The target was a YhbY family RNA-binding protein from Erysipelotrichia, or possibly one domain of it.

Target sequence: MLTPQQKKTLKSLASTSKLRYQIGKNDLTPSLILMLDKALVAHELIKIDVMKGCSLPIMEIALDIANDLNAELVHVIGRVIVLYRKNKNNPKIKI

Starting nanobody, numbered sequentially along the chain: QVQLQESGGGLVQPGGSLRLSCAASGSSFEPNVMGWYRQVPGKERELVATINVLGNTTFADSARGRFTISRGNAKNTVYLQMNNLKPEDTAVYYCWSRYYGGGRYETWGQGTQVTVSS

Backbone model:
Amino acid sequence: MLTPQQKKTLKSLASTSKLRYQIGKNDLTPSLILMLDKALVAHELIKIDVMKGCSLPIMEIALDIANDLNAELVHVIGRVIVLYRKNKNNPKIKI
Amino acid sequence: QVQLQESGGGLVQPGGSLRLSCAASGSSFEPNVMGWYRQVPGKERELVATINVLGNTTFADSARGRFTISRGNAKNTVYLQMNNLKPEDTAVYYCWSRYYGGGRYETWGQGTQVTVSS
């Protein structure tokens, strides 16, 4: 569970990050979930663009992804979802 | 279309064990999440346990510590191991799955009766 200050710090870090992933018309495939899991292991903080070809409500996708990945939902702005998951074995981001 | 087939229900004494199995039909069906719900007559269907493609699990408080959930080697199979069964576990158990494909979809099995009675 992230504190308000931790979320603020992660939002700031995400604003300058170039790490981006995409959800397209095929939605949340198992392959995409496996890929995003590896991304969280490697980077802890990622941004996901929900492309216009995906017709699902953004918040519904965000909550499903966060739950499926055991990740914290840091922020949703427009069609961009920001997720954080600490790598306990190899922490990369200090919060 | 997509069918979920449960097996393993039955009658068992308190303290006993049962293992429920669920297999999904369709060679291209690959769910993000599979799991089990149960329903006692006159009550709403309630979550028991889920497992996703990463192996992450969730459990209702009533099931935590007594039940385990696992996926079979085939990705479209899920098992619920129920130990230390109590009369309040008596219900119809439904296999459930969530998947995506141009929308967000859920699929249910026909249900299997579990009865815990002395």

All structures and binding effects described here were computed, not measured.

## Candidate 1: Glu30Trp and Asn32Leu

The first candidate carried Glu30Trp and Asn32Leu in the binder's CDR1, and predicted binding was essentially unchanged. Trp30 rested against target Pro30, as the glutamate had. Leu32 gave up a hydrogen bond to the backbone of target Leu28 and instead packed against Leu28, Thr29, Pro30 and Ile33. The new packing may have roughly offset the lost bond. The starting design remained the running best.

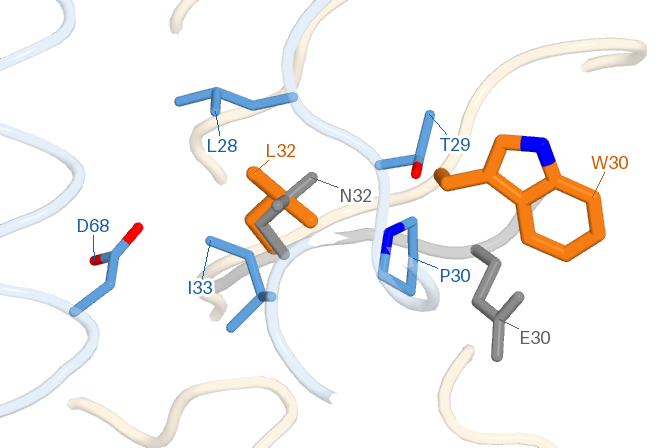
Asn32Leu and Glu30Trp near target Leu28, Thr29, Pro30 and Ile33, with old side chains in gray, new ones in orange and target residues in blue. In every panel, a dashed line is a polar contact in that particular model; the text counts only contacts that most of the models share.

## Candidate 2: Arg98Asn and Arg104Ala

Together, Arg98Asn and Arg104Ala in CDR3 were predicted to diminish binding sharply. The arginines had formed salt bridges along an acidic target helix, Arg98 with Asp64 and Asp68, and Arg104 with Glu60 and Asp64. The candidate could not be placed reliably on the target, plausibly because two short, neutral side chains could not complement those charges. Both arginines were kept.

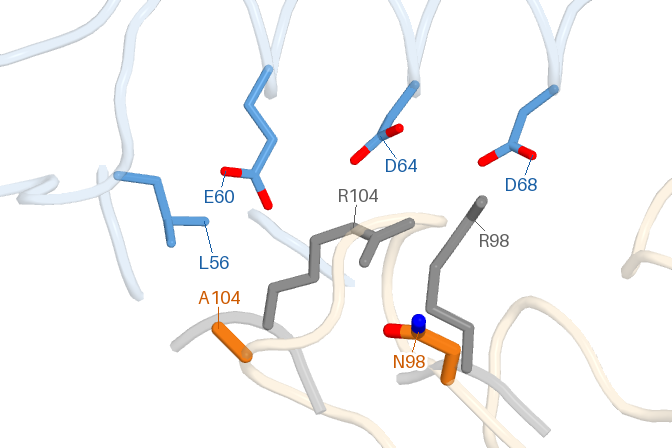
Arg104Ala and Arg98Asn with target Glu60, Asp64 and Asp68.

## Candidate 3: Gly101Arg and Arg104Val

With Gly101Arg and Arg104Val in CDR3, the binder was less likely to bind, by the model. Gly101 had only grazed target Asp27, whereas Arg104 had paired with Glu60 and Asp64. The new binding geometry was uncertain, but the result suggested that a positive charge elsewhere in the loop was no simple replacement for the one at position 104. Neither substitution was retained.

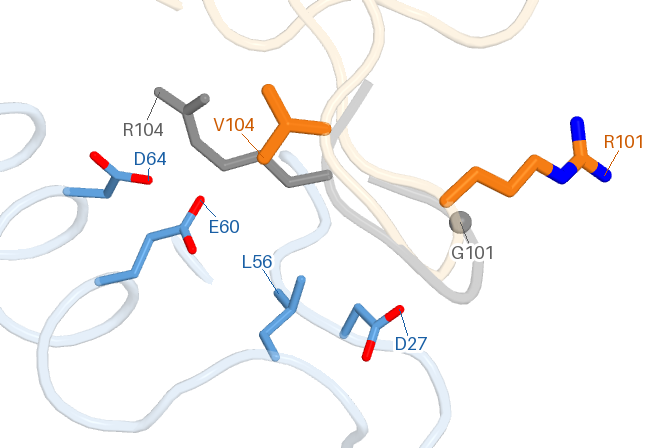
Arg104Val and Gly101Arg with target Asp27, Glu60 and Asp64.

## Candidate 4: Gly102Tyr and Gly103Asp

The CDR3 pair Gly102Tyr and Gly103Asp scored below the running best. Both glycines had made backbone hydrogen bonds to Asp27 in a target loop, and no dependable arrangement emerged without them. Glycine allows backbone shapes that other residues resist, so the side chains may have distorted this turn. Asp103 could also have been repelled by target Asp27. The glycines stayed.

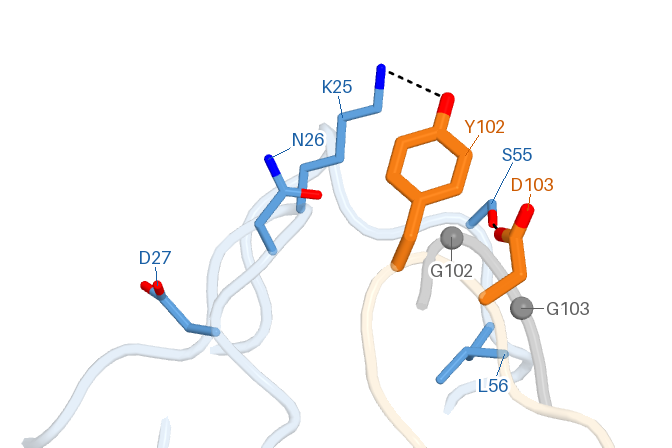
Gly102Tyr and Gly103Asp beside target Asn26, Asp27 and Ser55.

## Candidate 5: Asn56Leu and Arg104Lys

Asn56Leu in CDR2 and Arg104Lys in CDR3 together improved predicted binding. Lys104 preserved the salt bridges to target Glu60 and Asp64, while its packing shifted from those residues to target Leu56. The binder's own Leu56 lost the asparagine's hydrogen bond to the Asp68 backbone and only brushed target Asp68, Leu69 and Asn70. That bond was apparently dispensable, although the gain could not be assigned to either substitution alone. This candidate became the running best.

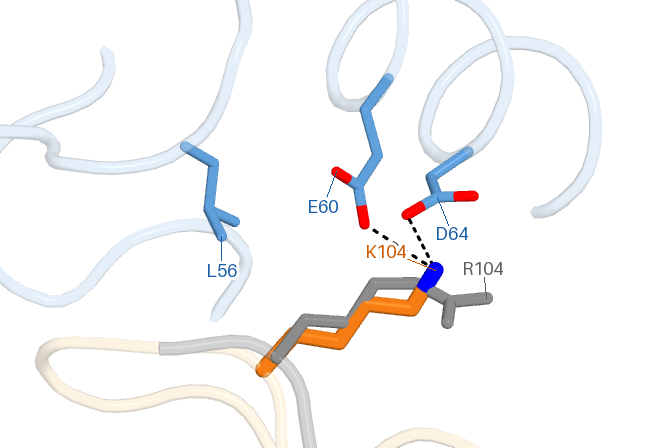
Arg104Lys with target Leu56, Glu60 and Asp64.

## Candidate 6: Leu54Phe and Lys104Gly

Combining Leu54Phe in CDR2 with Lys104Gly in CDR3 was computed to be highly unfavorable. Leu54 had nestled among target Ile33, Leu34, Asp37 and Leu69, a largely hydrophobic helical patch that a rigid ring might fit poorly. Glycine also removed the charge facing Glu60 and Asp64. Either change could explain why the model failed to settle on a complex, and both were discarded.

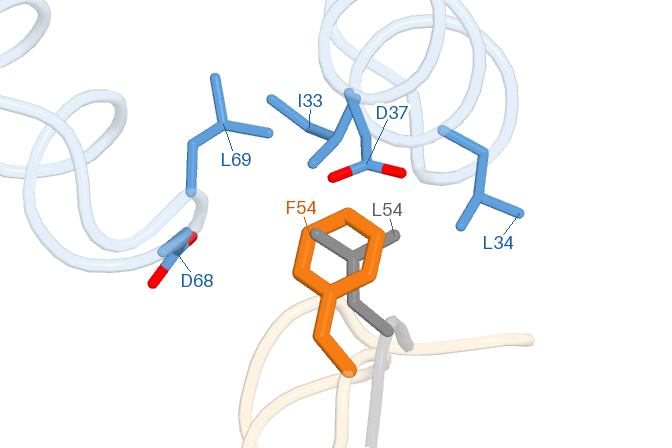
Leu54Phe among target Ile33, Leu34, Asp37 and Leu69.

## Candidate 7: Asn32Asp and Tyr100His

Asn32Asp in CDR1 and Tyr100His in CDR3 reduced predicted binding. Asp32 touched target Ile33, but lost the hydrogen bond to Leu28 and brought a negative charge close to Asp68. His100 still lay against target Asp27 and Leu28, yet lacked tyrosine's contact with Leu56 and its hydrogen bond to Asp64. Binder Val53 also lost its packing against target Pro30. Repulsion and the shorter reach of histidine may both have contributed, and the running best stood.

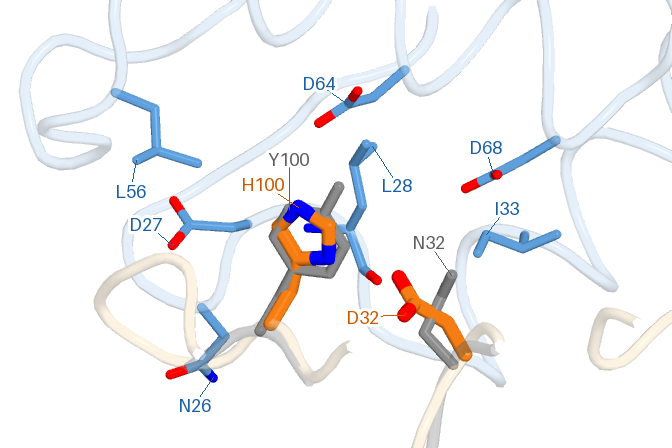
Tyr100His and Asn32Asp with target Asp27, Leu28, Ile33, Asp64 and Asp68.

## Candidate 8: Glu30Asp and Asn32Ile

A candidate bearing Glu30Asp and Asn32Ile in CDR1 was more likely to bind, by the model. Asp30 maintained the contact with target Pro30. Ile32 exchanged the hydrogen bond to Leu28 for packing against target Thr29, Pro30 and Asp68, while Lys104 lost its contact with target Leu56. A branched hydrophobic residue may suit the surface around the proline ring, though leucine had brought no gain when paired with Trp30. Both substitutions entered the running best.

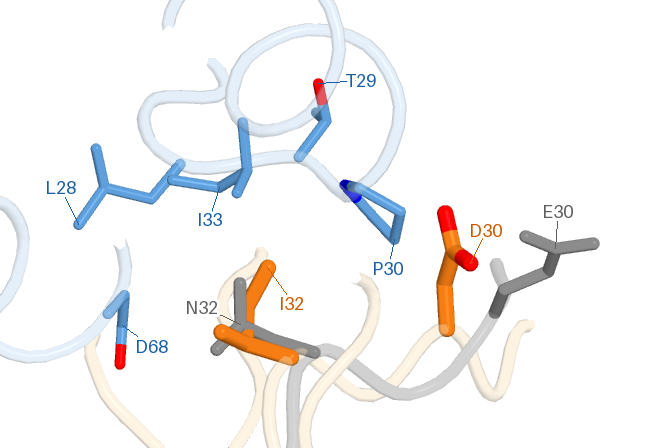
Asn32Ile and Glu30Asp near target Thr29, Pro30 and Asp68.

## Candidate 9: Ile32Ser and Tyr100Phe

Ile32Ser in CDR1 with Tyr100Phe in CDR3 scored far below the running best. The small serine made only glancing contact with target Pro30 and Asp68. Phe100, lacking the hydroxyl, lost the hydrogen bond to Asp64 and lay against target Leu28, Thr29 and Ile33, no longer packing against Asp27 or Leu56. The hydroxyl may therefore have helped position the ring. Binder Val53 gained contact with target Leu34, but the pair was dropped.

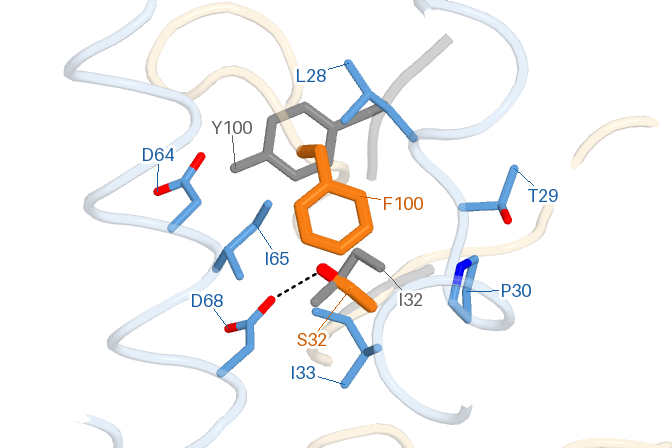
Tyr100Phe and Ile32Ser near target Leu28, Thr29, Pro30, Ile33 and Asp64, with the old binder laid onto the new pose.

## Candidate 10: Pro31Trp and Arg98Tyr

Predicted binding fell steeply with Pro31Trp in CDR1 and Arg98Tyr in CDR3. Like the proline, Trp31 hardly met target Pro30. Tyr98 replaced the salt bridge to target Asp68 with a hydrogen bond, and Lys104 lost its bridge to Glu60. A neutral hydrogen-bond donor seemed a poor substitute for a cation on this acidic helix, although the tryptophan may have shared the blame. Neither change was carried forward.

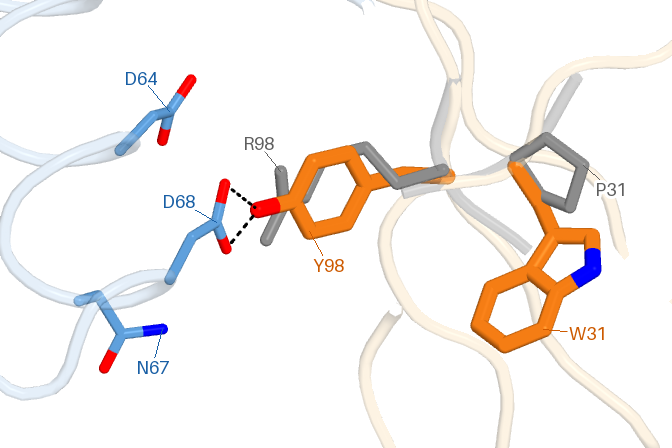
Arg98Tyr and Pro31Trp, shown with target Asp64, Asn67 and Asp68.

## Candidate 11: Leu54Trp and Gly103Ala

The substitutions Leu54Trp in CDR2 and Gly103Ala in CDR3 made the binder much less likely to bind, by the model. No trustworthy binding mode was found. Tryptophan may have been too bulky for leucine's place among target Ile33, Leu34, Asp37 and Leu69. Gly103 had only lightly touched target Asp27 and Leu56 in the running best, but an added methyl group could have strained the turn. Both were set aside.

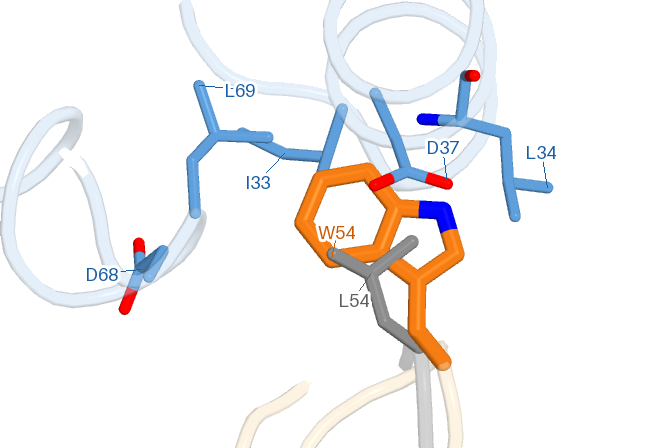
Leu54Trp among target Ile33, Leu34, Asp37 and Leu69, with the variant laid onto the earlier design's pose.

## Candidate 12: Ile32Thr and Tyr100Glu

Ile32Thr in CDR1 and Tyr100Glu in CDR3 were computed to be strongly unfavorable as a pair. Of isoleucine's target contacts, Thr32 retained only Pro30. Glu100 packed only against target Leu28, lost the hydrogen bond to Asp64, and placed its carboxylate near Asp64 and Asp68. Diminished packing and charge repulsion probably acted together, and the running best was unchanged.

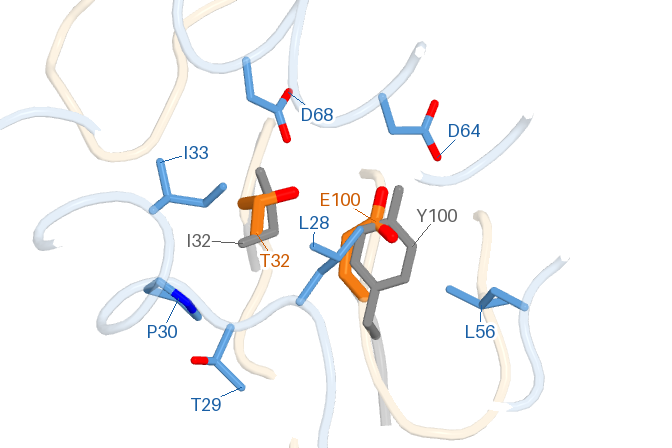
Tyr100Glu and Ile32Thr with target Leu28, Pro30, Asp64 and Asp68.

## Candidate 13: Pro31Ala and Ile32Glu

Introducing Pro31Ala and Ile32Glu into CDR1 was predicted to diminish binding. Position 31 stayed at the margin of target Pro30. Glu32 packed against target Ile33 and Asp68 in place of Thr29 and Pro30, setting its charge beside that of Asp68. As with aspartate at this position, repulsion was a likely cost, which new packing between binder Val53 and target Leu34 did not appear to repay. The candidate was not kept.

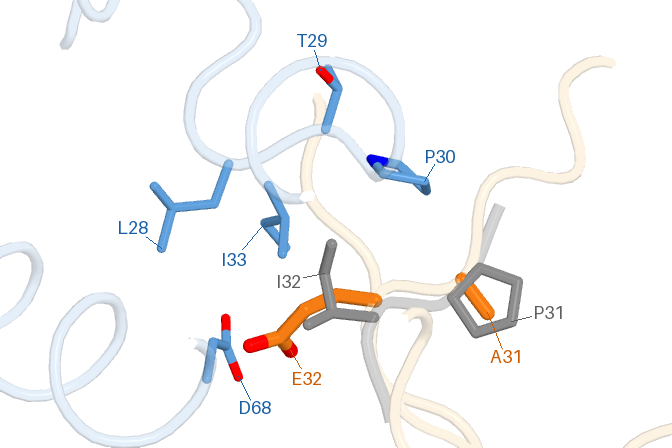
Ile32Glu and Pro31Ala near target Thr29, Pro30, Ile33 and Asp68.

## Candidate 14: Asp30Asn and Tyr100Ala

The candidate with Asp30Asn in CDR1 and Tyr100Ala in CDR3 scored below the running best. Asn30 preserved the packing against target Pro30. Ala100 touched only target Thr29, surrendering tyrosine's contacts with Asp27, Leu28 and Leu56 and its bond to Asp64. Although Arg98 gained packing against Asp64, removal of the tyrosine seemed the likelier cause of the decline. Asp30 and Tyr100 were retained.

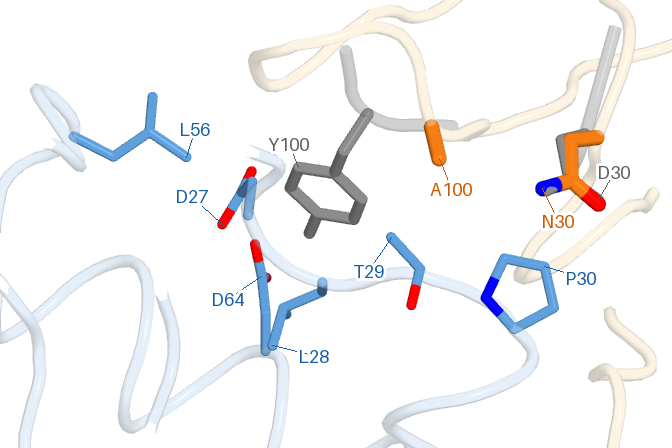
Tyr100Ala and Asp30Asn with target Asp27, Leu28, Thr29, Pro30 and Asp64.

## Candidate 15: Asp30Leu and Lys104His

Asp30Leu in CDR1 and Lys104His in CDR3 greatly reduced predicted binding. Leu30 scarcely reached target Pro30. His104, shorter than lysine and mostly uncharged at neutral pH, made no lasting target contact, so its bridges to Glu60 and Asp64 were gone. Tyr100 lost target Leu56 and now packed against Asp64 without a hydrogen bond. A new Arg98 salt bridge to Asp64 and contact between binder Phe29 and target Thr29 apparently could not compensate, and both substitutions were discarded.

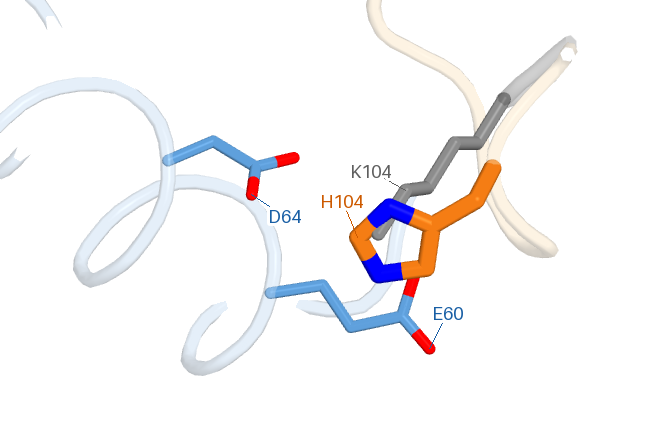
Lys104His facing target Glu60 and Asp64, with the old binder laid onto the new pose.

## Candidate 16: Pro31Ile and Val33Ala

Pro31Ile and Val33Ala in CDR1 were jointly predicted to boost binding. Position 31 still only skimmed target Pro30, and position 33 had no persistent target contact before or after. Elsewhere, Gly103 gained a backbone hydrogen bond to target Ser55, and Ile32 lost its packing against Asp68. The substituted residues' own contacts did not explain the gain, which may have reflected an adjustment of the loops. This became the running best.

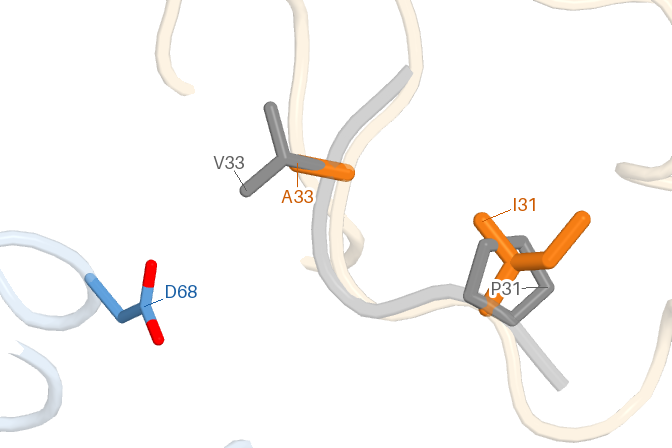
Pro31Ile and Val33Ala, shown with target Asp68.

## Candidate 17: Phe29Trp and Leu54Asn

With Phe29Trp in CDR1 and Leu54Asn in CDR2, the binder scored far below the running best. Phe29 had been peripheral, just reaching target Pro30, whereas Leu54 had packed against Ile33, Leu34, Asp37 and Leu69. The position of the new binder was unresolved. A polar amide would probably suit that hydrophobic patch poorly, though tryptophan could also have disturbed CDR1. Neither substitution was adopted.

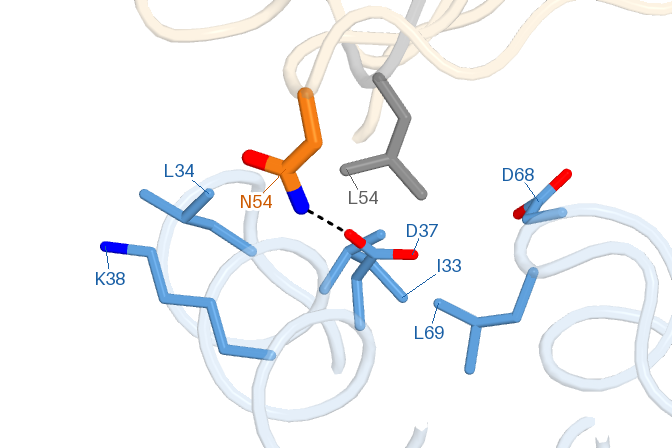
Leu54Asn among target Ile33, Leu34, Asp37 and Leu69.

## The overall best design

Candidate 16 was the overall best, combining Glu30Asp, Pro31Ile, Asn32Ile, Val33Ala, Asn56Leu and Arg104Lys. Its predicted binding was much improved over the start, and its interface was modelled with confidence.

Final sequence: QVQLQESGGGLVQPGGSLRLSCAASGSSFDIIAMGWYRQVPGKERELVATINVLGLTTFADSARGRFTISRGNAKNTVYLQMNNLKPEDTAVYYCWSRYYGGGKYETWGQGTQVTVSS

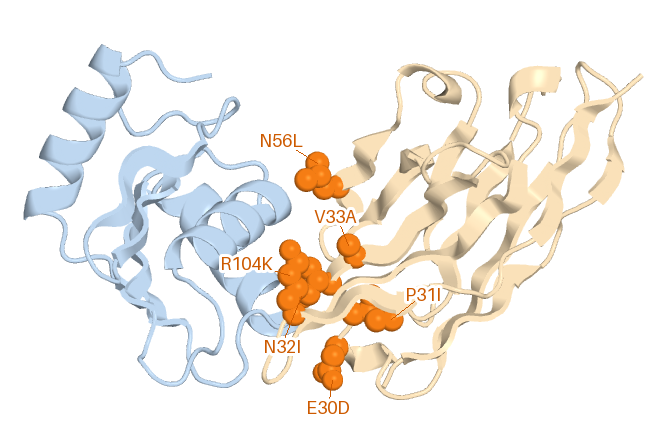
The final complex, with the target in pale blue, the binder in pale orange and side chains that differ from the start as orange spheres.

## What the predictions favored

Because substitutions came in pairs, preferences at single positions remained inferences. The predictions favored long, positively charged side chains against the target's acidic helix, with Arg98 meeting Asp68 and Lys104 meeting Glu60 and Asp64. They favored tyrosine at position 100, whose ring packed against target Asp27, Leu28 and Leu56 while its hydroxyl could reach Asp64. Glycines at 102 and 103 supplied backbone hydrogen bonds to target Asp27 and, from Gly103, to Ser55.

Medium-sized aliphatic residues suited the neighboring surface: Ile32 against target Thr29 and Pro30, Val53 against Pro30 and Ile33, and Leu54 among Ile33, Leu34, Asp37 and Leu69. Binder Asn52, never varied, bonded to the backbone of target Asp68, and binder Leu56 rested against target Asn70.

The predictions argued against acidic residues at binder positions 32 and 100, small polar residues at 32, aromatic or polar replacements for Leu54, side chains at 102 and 103, and loss of the positive charge at 98 or 104.